Scientist: The target is a molybdopterin synthase sulfur carrier subunit from unclassified Alphaproteobacteria: MNITIQFYGAFRKLGSSQRITCESPSSIAQIKSVLSSILGEGHKALIKDSVMANDTDILPNDYILMKDCTLSILPPVCGG

The starting design is an antibody Fv: VH: EVQLEQSGAELMKPGASVKISCKATGYDEDLVVSEWIKQRPGHSLEWIGEIDLVEGFTYYNEKVKGKVTFTADASSNTAYMQLSSLTSEDSAVYYCARHNDDSDYWGQGTTLTVSS VL: DIELTQSPATLSVTPGDSVSLSCRASQSVGDLLHWYQQKSHESPRLLIKYASTLASGIPSRFSGSGSGTDFTLSINSVETEDFGVYFCQQDTLYSSTFGGGTKLDIK

Modelled complex:
């Protein structure tokens, strides 16, 4: 299945979005792992701490995706 | 093909302000964060900060706090950097850059000379 | 603040020599370490991203290695167009730091 991840906040330095291909079904945790391998393993902690959402809900790491969709990734607020 | 075109060289007096522009041509919606980098002669590259031209978020190097202000015009795909209260330490070449995970683009540089 | 220390500051070589340039970070940066080349009177050019991935259009004589705090840029059989200054950069997406540079000079 094809997942489009729209970038927000600090992720926008890497572009506006990232398309990934993964097996159906996949969890949000698995999506984050695939995204980390694409964007660089050094971003893994940032991605792990980031929020994934669809149009209506924040999706927890154990949430299961079964079909093509568009998600948003939002990084944690950077403490100053 | 994306190109970054910076405004021309500036000769300024101490205490003045200057505004440097960076226009992207060959628009790519994935290249919306403009970085700014300073290079004094004989010195390394120094990251000044960045601006998201669409959402307007800015991040500044703490070392330039109060010196630098970023603005942008998303409709013309142009980022601006204003330097205030100029001193001789502000004399440098200033670069804008944009990149995503796949691409790296740099402007040609803008030479700022601050001379009494 | 993360500091990047590059060594040597200057390296004088003859075309055809192979060289290694060092970058050390004051704390771990994972693989978020990039290498740039800057020739006289030019803008910097990305060579290596994420410690070891060759950027598009960059000759295969360039390679990068390392993770965490110790990183190396290698140039196998230096060519005359390779003379210039080499910078390492770390980038957390919120901030960035460059090393002091290594100047590659003709001997």
């Amino acid at each position: 299945m094809n997942i489009t991840i729209q970038f927000y906040g600090a992720f926008r330095k890497l572009g506006s979005s990232q398309r990934i291909t993964c097996e159906s079904p996949s969890s949000i945790a698995q999506i984050k792992s695939v995204l980390s391998s694409i964007l660089g393993e050094g971003h893994k902690a940032l991605i792990k701490d980031s929020v994934m959402a669809n149009d209506t809900d924040i999706l927890p790491n154990d949430y299961i995706l079964m079909k093509d969709c568009t998600l948003s990734i939002l990084p944690p607020v950077c403490g100053g | 093909e994306v190109q970054l075109e910076q405004s021309g060289a500036e000769l300024m007096k101490p205490g003045a302000s200057v505004k440097i522009s960076c226009k992207a041509t060959g628009y790519d919606e994935d290249l919306v964060v403009s970085e700014w980098i300073k290079q004094r002669p004989g010195h390394s590259l120094e990251w000044i900060g960045e601006i998201d031209l669409v959402e307007g978020f800015t991040y500044y190097n703490e070392k330039v706090k109060g010196k630098v202000t970023f603005t942008a015009d998303a409709s013309s795909n142009t980022a601006y950097m204003q330097l205030s209260s100029l001193t001789s330490e502000d004399s440098a070449v200033y670069y804008c850059a944009r990149h995503n995970d796949d691409s790296d683009y740099w402007g040609q540089g803008t030479t700022l000379t601050v001379s009494s | 603040d993360i500091e990047l220390t590059q060594s040597p500051a200057t390296l004088s070589v003859t075309p055809g020599d192979s060289v290694s340039l060092s970058c050390r970070a004051s704390q771990s940066v994972g693989d978020l370490l990039h290498w740039y080349q800057q020739k006289s009177h030019e803008s910097p050019r990305l060579l290596i991203k994420y410690a070891s991935t060759l950027a598009s259009g960059i000759p295969s004589r360039f390679s990068g290695s390392g993770s965490g705090t110790d990183f190396t840029l290698s140039i196998n059989s230096v060519e005359t167009e390779d003379f210039g200054v080499y910078f390492c950069q770390q980038d957390t997406l919120y901030s960035s730091t460059f090393g002091g540079g290594t100047k590659l000079d003709i001997k």

Numbering runs sequentially along each chain. How does it sit?

Colleague: Every structure and binding outcome here is computed, not measured. The heavy chain meets the target's Arg12 through Ser16, while the light chain covers its Ala10, Phe11 and Leu39 through His43. Target Arg12 forms a salt bridge with heavy-chain Asp52, and target Lys13 with heavy-chain Glu35 and Glu50 and light-chain Asp91.

Scientist: The first candidate is light-chain Leu32 to Asn. The leucine rests against target Gly42 and His43. Is that predicted to enhance affinity, reduce it, or be neutral?

Colleague: Reduce it, and no reliable pose emerges. A small polar amide probably covers that helical surface less well than leucine. The starting design remains the incumbent, our best so far.

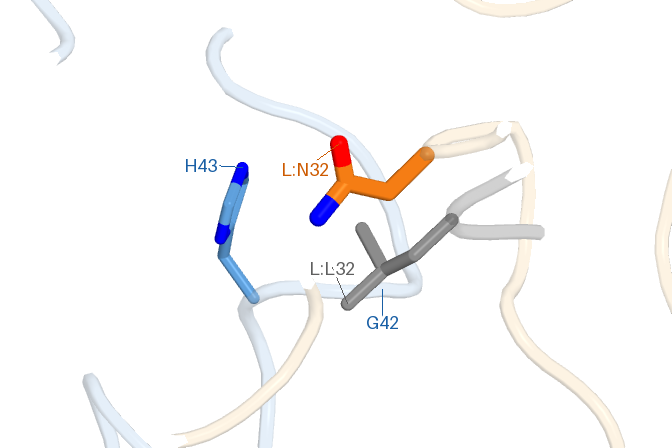
Light-chain Leu32 to Asn beside target Gly42 and His43, with the old side chain gray, the new one orange and target residues blue. These views use one predicted model apiece and draw its polar contacts as dashes; the discussion ignores those that don't recur across predictions.

Scientist: Suppose we swap in heavy-chain Asp30 to Gln, light-chain Asp31 to Ser and light-chain Leu93 to Ser. On the target, Asp30 hydrogen-bonds to Ser16, Asp31 to the Glu41 and Gly42 backbone, and Leu93 nestles among Ala10, Phe11, Lys13, Leu14 and His43. An upgrade?

Colleague: No, a predicted downgrade, with the pose uncertain. Polar and nonpolar contacts are disturbed together, so this candidate can't apportion blame.

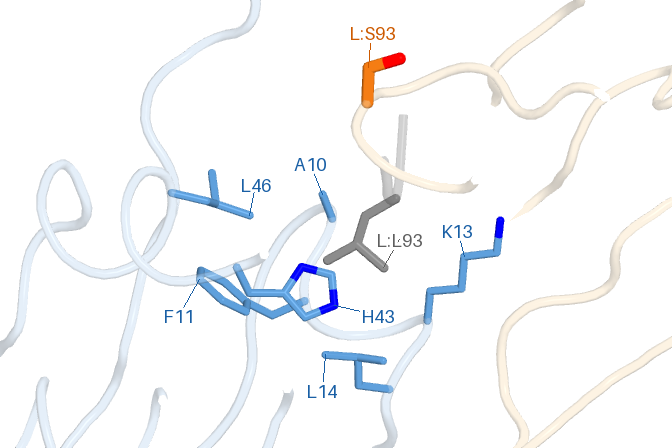
Light-chain Leu93 to Ser, overlaid on the earlier pose, with target Ala10, Phe11, Leu14 and His43.

Scientist: Would light-chain Thr92 to Asp make the binder better? The threonine has no lasting contact with the target.

Colleague: Probably, yes, by the predictions, and it becomes the incumbent. The aspartate makes no lasting contact either, and light-chain Tyr50 stops packing against target Gly40, so the contacts don't explain the gain.

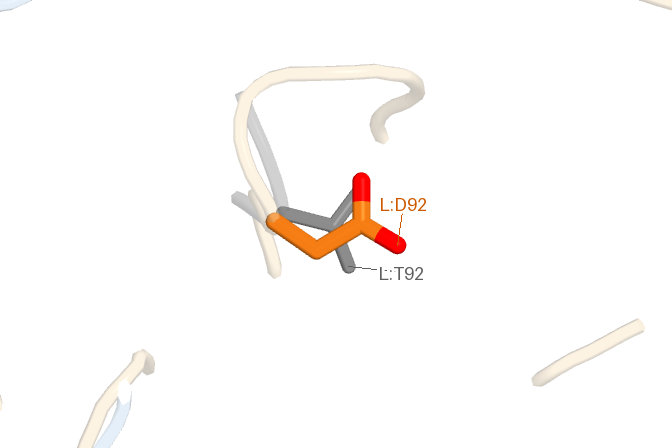
Light-chain Thr92 to Asp, with no target residue near enough to show.

Scientist: What's the verdict on light-chain Leu93 to Ser alone? That's the leucine tucked against target Ala10, Phe11, Leu14 and their neighbors.

Colleague: Unfavorable: much weaker predicted binding, and no dependable pose. Serine is probably too short and polar to fill that largely hydrophobic hollow. Leu93 stays.

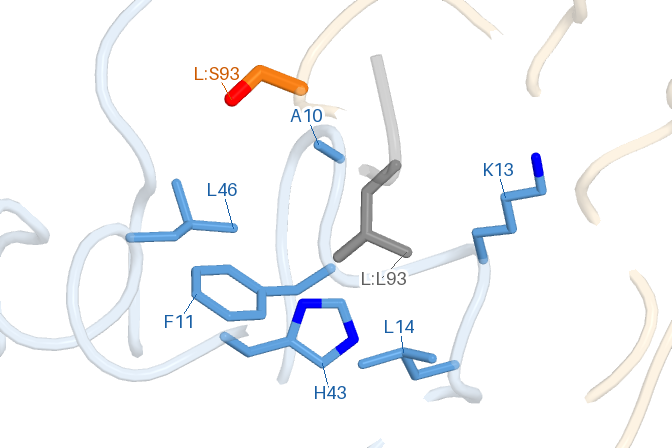
Light-chain Leu93 to Ser, superimposed on the earlier pose, among target Ala10, Phe11, Leu14 and Leu46.

Scientist: Suppose light-chain Asp31 to Ser and Leu32 to Ile were present. Asp31 bonds to the backbone of target Glu41 and Gly42, and Leu32 lies against Gly42 and His43. A poorer binder?

Colleague: Yes, a far poorer one in the predictions, which can't place it confidently. Serine may fall short of the backbone, and isoleucine branches differently from leucine. Either could be responsible.

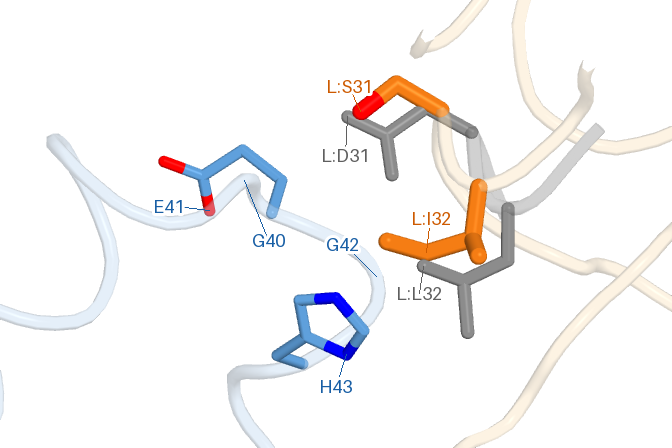
Light-chain Asp31 to Ser and Leu32 to Ile beside target Gly40 through His43.

Scientist: Could heavy-chain Val54 to Trp, heavy-chain Phe57 to Leu and light-chain Leu32 to Ser weaken the interaction? On the target, Val54 grazes Arg12, Phe57 leans on Gly9, and Leu32 covers Gly42 and His43.

Colleague: Yes, they likely weaken it greatly, and the pose is unresolved. A polar residue at light-chain 32 is a suspect, given the asparagine result, but the heavy-chain mutations may contribute.

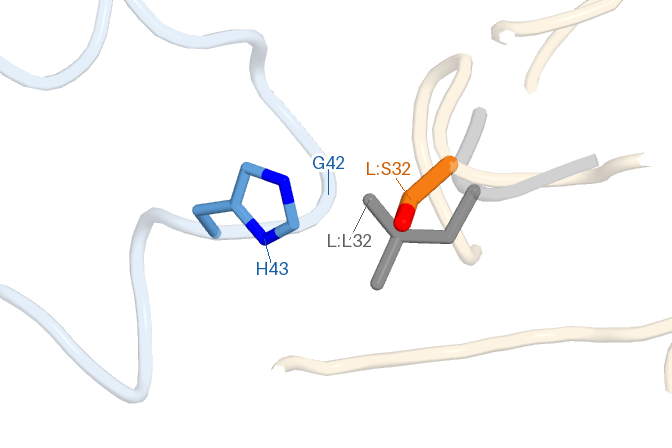
Light-chain Leu32 to Ser next to target Gly42 and His43.

Scientist: Classify heavy-chain Asp52 to Met with light-chain Leu32 to Ser. Asp52 pairs with target Arg12, and Leu32 again sits on Gly42 and His43.

Colleague: Strongly affinity-reducing, as predicted, with no trustworthy pose. Methionine can't form the salt bridge and serine offers little nonpolar surface, though their effects can't be separated. The incumbent still carries only the Asp92 mutation.

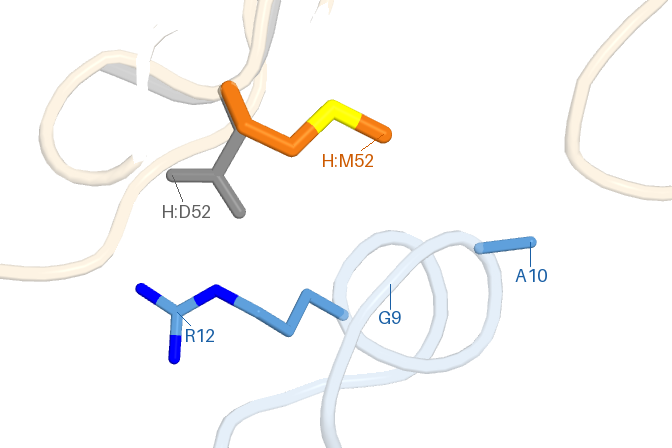
Heavy-chain Asp52 to Met, placed on the earlier pose, near target Gly9, Ala10 and Arg12.

Scientist: Suppose we swap in heavy-chain Asp101 to Asn. Its backbone hydrogen-bonds to that of target Leu14. Would that be an upgrade?

Colleague: Yes, a predicted upgrade, and the new incumbent. Asn101 keeps that bond, adds one to the backbone of target Ile38 and touches Leu39. Light-chain Tyr50 regains target Gly40, while light-chain Tyr94 loses its bond to target Pro76. A neutral residue probably suits these nonpolar side chains and backbone carbonyls better than a negative charge.

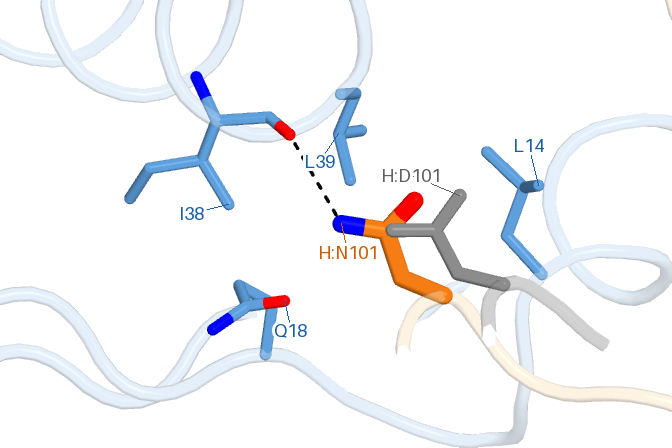
Heavy-chain Asp101 to Asn among target Leu14, Gln18, Ile38 and Leu39.

Scientist: Would heavy-chain Val32 to Pro with Glu50 to Ser make it better? Val32 contacts target Arg12, and Glu50 has a salt bridge to target Lys13.

Colleague: Probably, yes; the predictions favor the pair, so both carry forward. Pro32 touches target Gly15 as well as Arg12, and heavy-chain Asp30 settles against target Ser16. Ser50 has no persistent contact. Proline may stiffen the loop, and Lys13 may not need so many acids, but neither mutation is isolated.

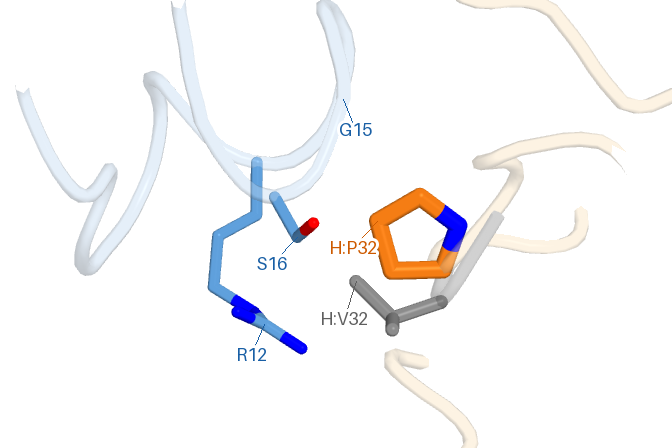
Heavy-chain Val32 to Pro alongside target Arg12, Gly15 and Ser16.

Scientist: What's the verdict on heavy-chain Asp104 to Gly? The aspartate doesn't consistently reach the target.

Colleague: Indifferent: no real change in predicted binding. Glycine doesn't reach it either, and heavy-chain Asn101 slips off target Leu39 at no evident cost. We keep Asp104.

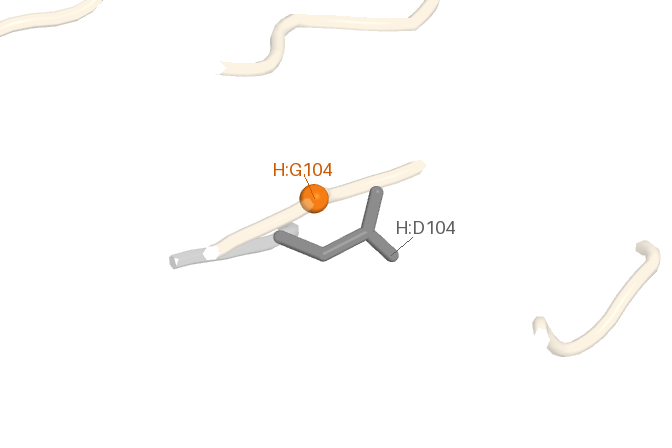
Heavy-chain Asp104 to Gly, with no target residue close enough to draw.

Scientist: Suppose heavy-chain Pro32 to Val and Asn101 to Leu were present. Pro32 touches target Arg12 and Gly15, while Asn101 engages target Leu14, Ile38 and Leu39. Would the binder be poorer?

Colleague: No, it's predicted to be about as good, so the incumbent stands. Val32 only brushes Arg12. Leu101 loses the Ile38 bond but keeps the Leu14 backbone bond and Leu39 packing, and heavy-chain Tyr59 gains a bond to target Val77. Being uncharged may matter more at 101 than being an amide, though the paired mutation blurs that.

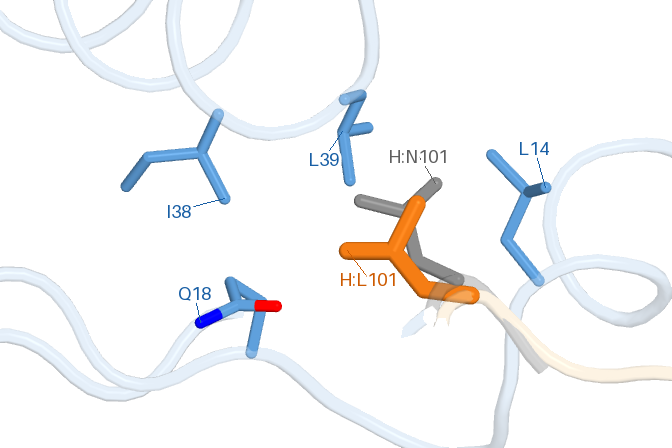
Heavy-chain Asn101 to Leu with target Leu14, Gln18, Ile38 and Leu39.

Scientist: Could heavy-chain Val54 to Met, heavy-chain Asp102 to Tyr and light-chain Ala55 to Met weaken the interaction? Val54 skims target Arg12, and the others make no regular contact.

Colleague: Unlikely; they're predicted to strengthen it, and all three join the incumbent. Tyr102 hydrogen-bonds to target Gln18, Met54 still skims Arg12, and Met55 stays clear. Light-chain Asp31 picks up target Gly40, while a few contacts elsewhere fade. Tyrosine's longer reach is a plausible explanation, but the credit belongs to the set.

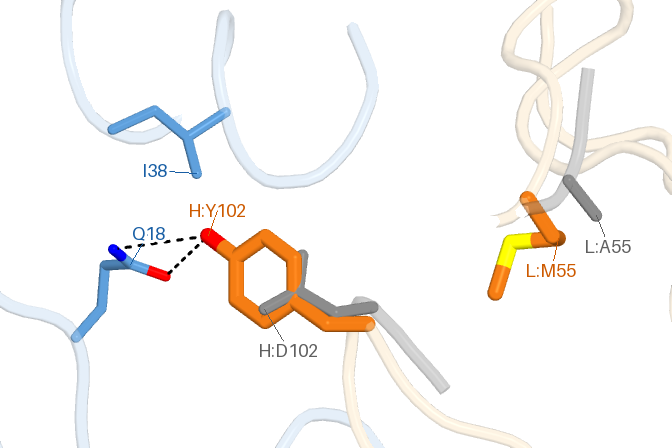
Heavy-chain Asp102 to Tyr and light-chain Ala55 to Met, with target Gln18 and Ile38.

Scientist: Classify heavy-chain Tyr59 to Phe with light-chain Leu32 to Trp and Asp91 to Phe. On the target, Tyr59 brushes Gly9 and Ala10, Leu32 covers Gly42 and His43, and Asp91 pairs with Lys13.

Colleague: Sharply affinity-reducing, according to the predictions. Trp32 extends to target Gly40, and light-chain Leu93 and Tyr94 gain bonds to Lys13, but both phenylalanines make only glancing contact. Lys13 loses its salt bridges to Asp91 and heavy-chain Glu35. Bulky rings may distort the fit and leave that charge poorly compensated.

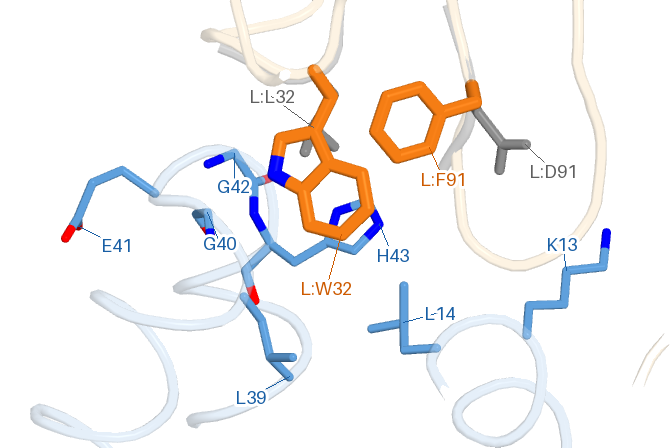
Light-chain Leu32 to Trp and Asp91 to Phe near target Lys13 and Gly40 through His43.

Scientist: Suppose we swap in just heavy-chain Tyr59 to Trp, where the tyrosine lightly touches target Gly9 and Ala10. An upgrade?

Colleague: No, more of a wash in the predictions, so Tyr59 stays. Trp59 presses on target Gly9, Ala10 and Lys13. That lysine exchanges both salt bridges for hydrogen bonds with heavy-chain Ser50 and the light-chain Leu93 backbone. Gains and losses seem to cancel, so losing those bridges probably doesn't fully explain the previous candidate.

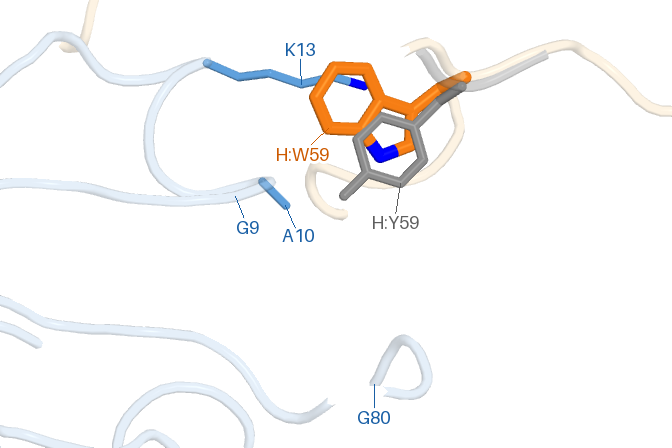
Heavy-chain Tyr59 to Trp beside target Gly9, Ala10 and Lys13.

Scientist: Would heavy-chain Val33 to Tyr, heavy-chain Tyr59 to Trp and light-chain Asp31 to Gly make it better? On the target, Val33 lies against Arg12 and Lys13, Tyr59 grazes Gly9 and Ala10, and Asp31 holds Gly40 through Gly42.

Colleague: Probably not; predicted binding looks worse. Tyr33 keeps valine's contacts and bonds to the target's Gly9 backbone, but Trp59 now scarcely meets Lys13, and Gly31 loses its hold. Since Trp59 alone is neutral, losing Asp31 or crowding from Tyr33 seems the likelier cause.

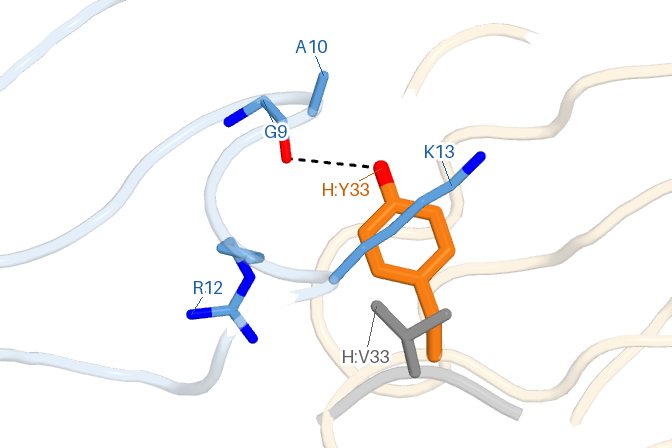
Heavy-chain Val33 to Tyr with target Gly9, Ala10, Arg12 and Lys13.

Scientist: What's the verdict on heavy-chain Phe57 to Asp with Asn100 to Val? Phe57 rests on target Gly9, and Asn100 skirts target Lys13, Leu14 and Gly15.

Colleague: Unfavorable: weaker predicted binding. Asp57 hardly touches Gly9, Val100 remains marginal, and heavy-chain Asp30 loses target Gly15 and its bond to the Ser16 backbone. Removing a flat ring from glycine's exposed surface may hurt, as may a shift in the loops.

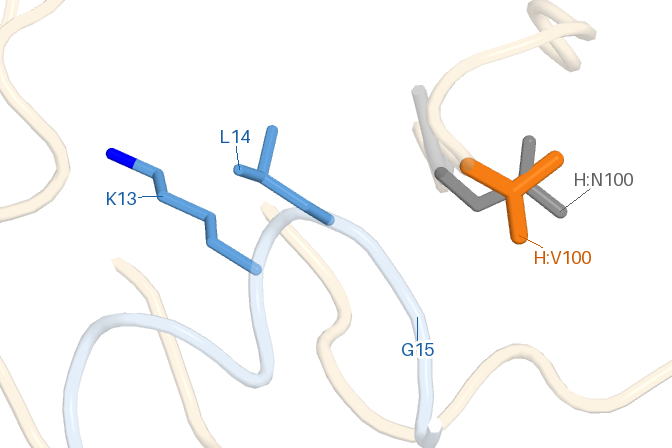
Heavy-chain Asn100 to Val near target Lys13, Leu14 and Gly15.

Scientist: Which design comes out best overall?

Colleague: The incumbent with heavy-chain Pro32, Ser50, Met54, Asn101 and Tyr102 and light-chain Met55 and Asp92. Its predicted binding is far better than the start's, and its interface is modelled confidently: VH: EVQLEQSGAELMKPGASVKISCKATGYDEDLPVSEWIKQRPGHSLEWIGSIDLMEGFTYYNEKVKGKVTFTADASSNTAYMQLSSLTSEDSAVYYCARHNNYSDYWGQGTTLTVSS VL: DIELTQSPATLSVTPGDSVSLSCRASQSVGDLLHWYQQKSHESPRLLIKYASTLMSGIPSRFSGSGSGTDFTLSINSVETEDFGVYFCQQDDLYSSTFGGGTKLDIK

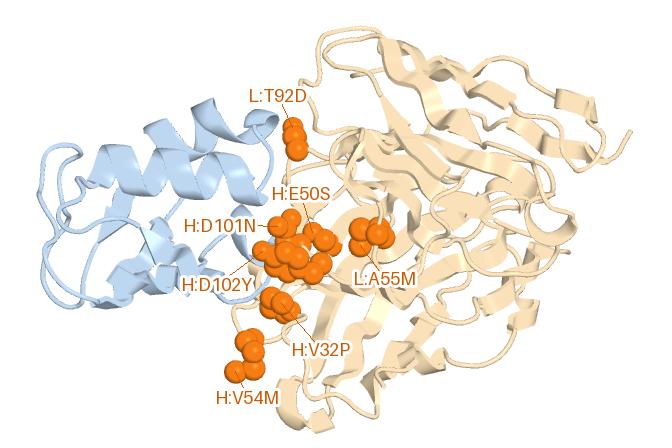
The final complex, with the target pale blue, the binder pale orange and side chains that differ from the start as orange spheres.

Scientist: So what does this target want from a binder?

Colleague: The predictions favor leucine at light-chain 93, filling the hollow by target Ala10, Phe11 and Leu14, and at light-chain 32, covering target Gly42 and His43. They also favor an uncharged residue at heavy-chain 101, near target Ile38 and Leu39. Those positions have the clearest evidence.

With less certainty, they favor aspartates at heavy-chain 30 and light-chain 31 for bonding to target backbone, phenylalanine at heavy-chain 57 over target Gly9, and tyrosine at heavy-chain 102 reaching target Gln18. Target Arg12 pairs with heavy-chain Asp52, and target Lys13 with heavy-chain Glu35 and light-chain Asp91, though the lysine's partners can vary.

They disfavor small polar replacements for either leucine, and bulky rings at light-chain 32 and 91 together, at least alongside heavy-chain Phe59. Extra packing is no predicted gain when it costs the charged contacts nearby.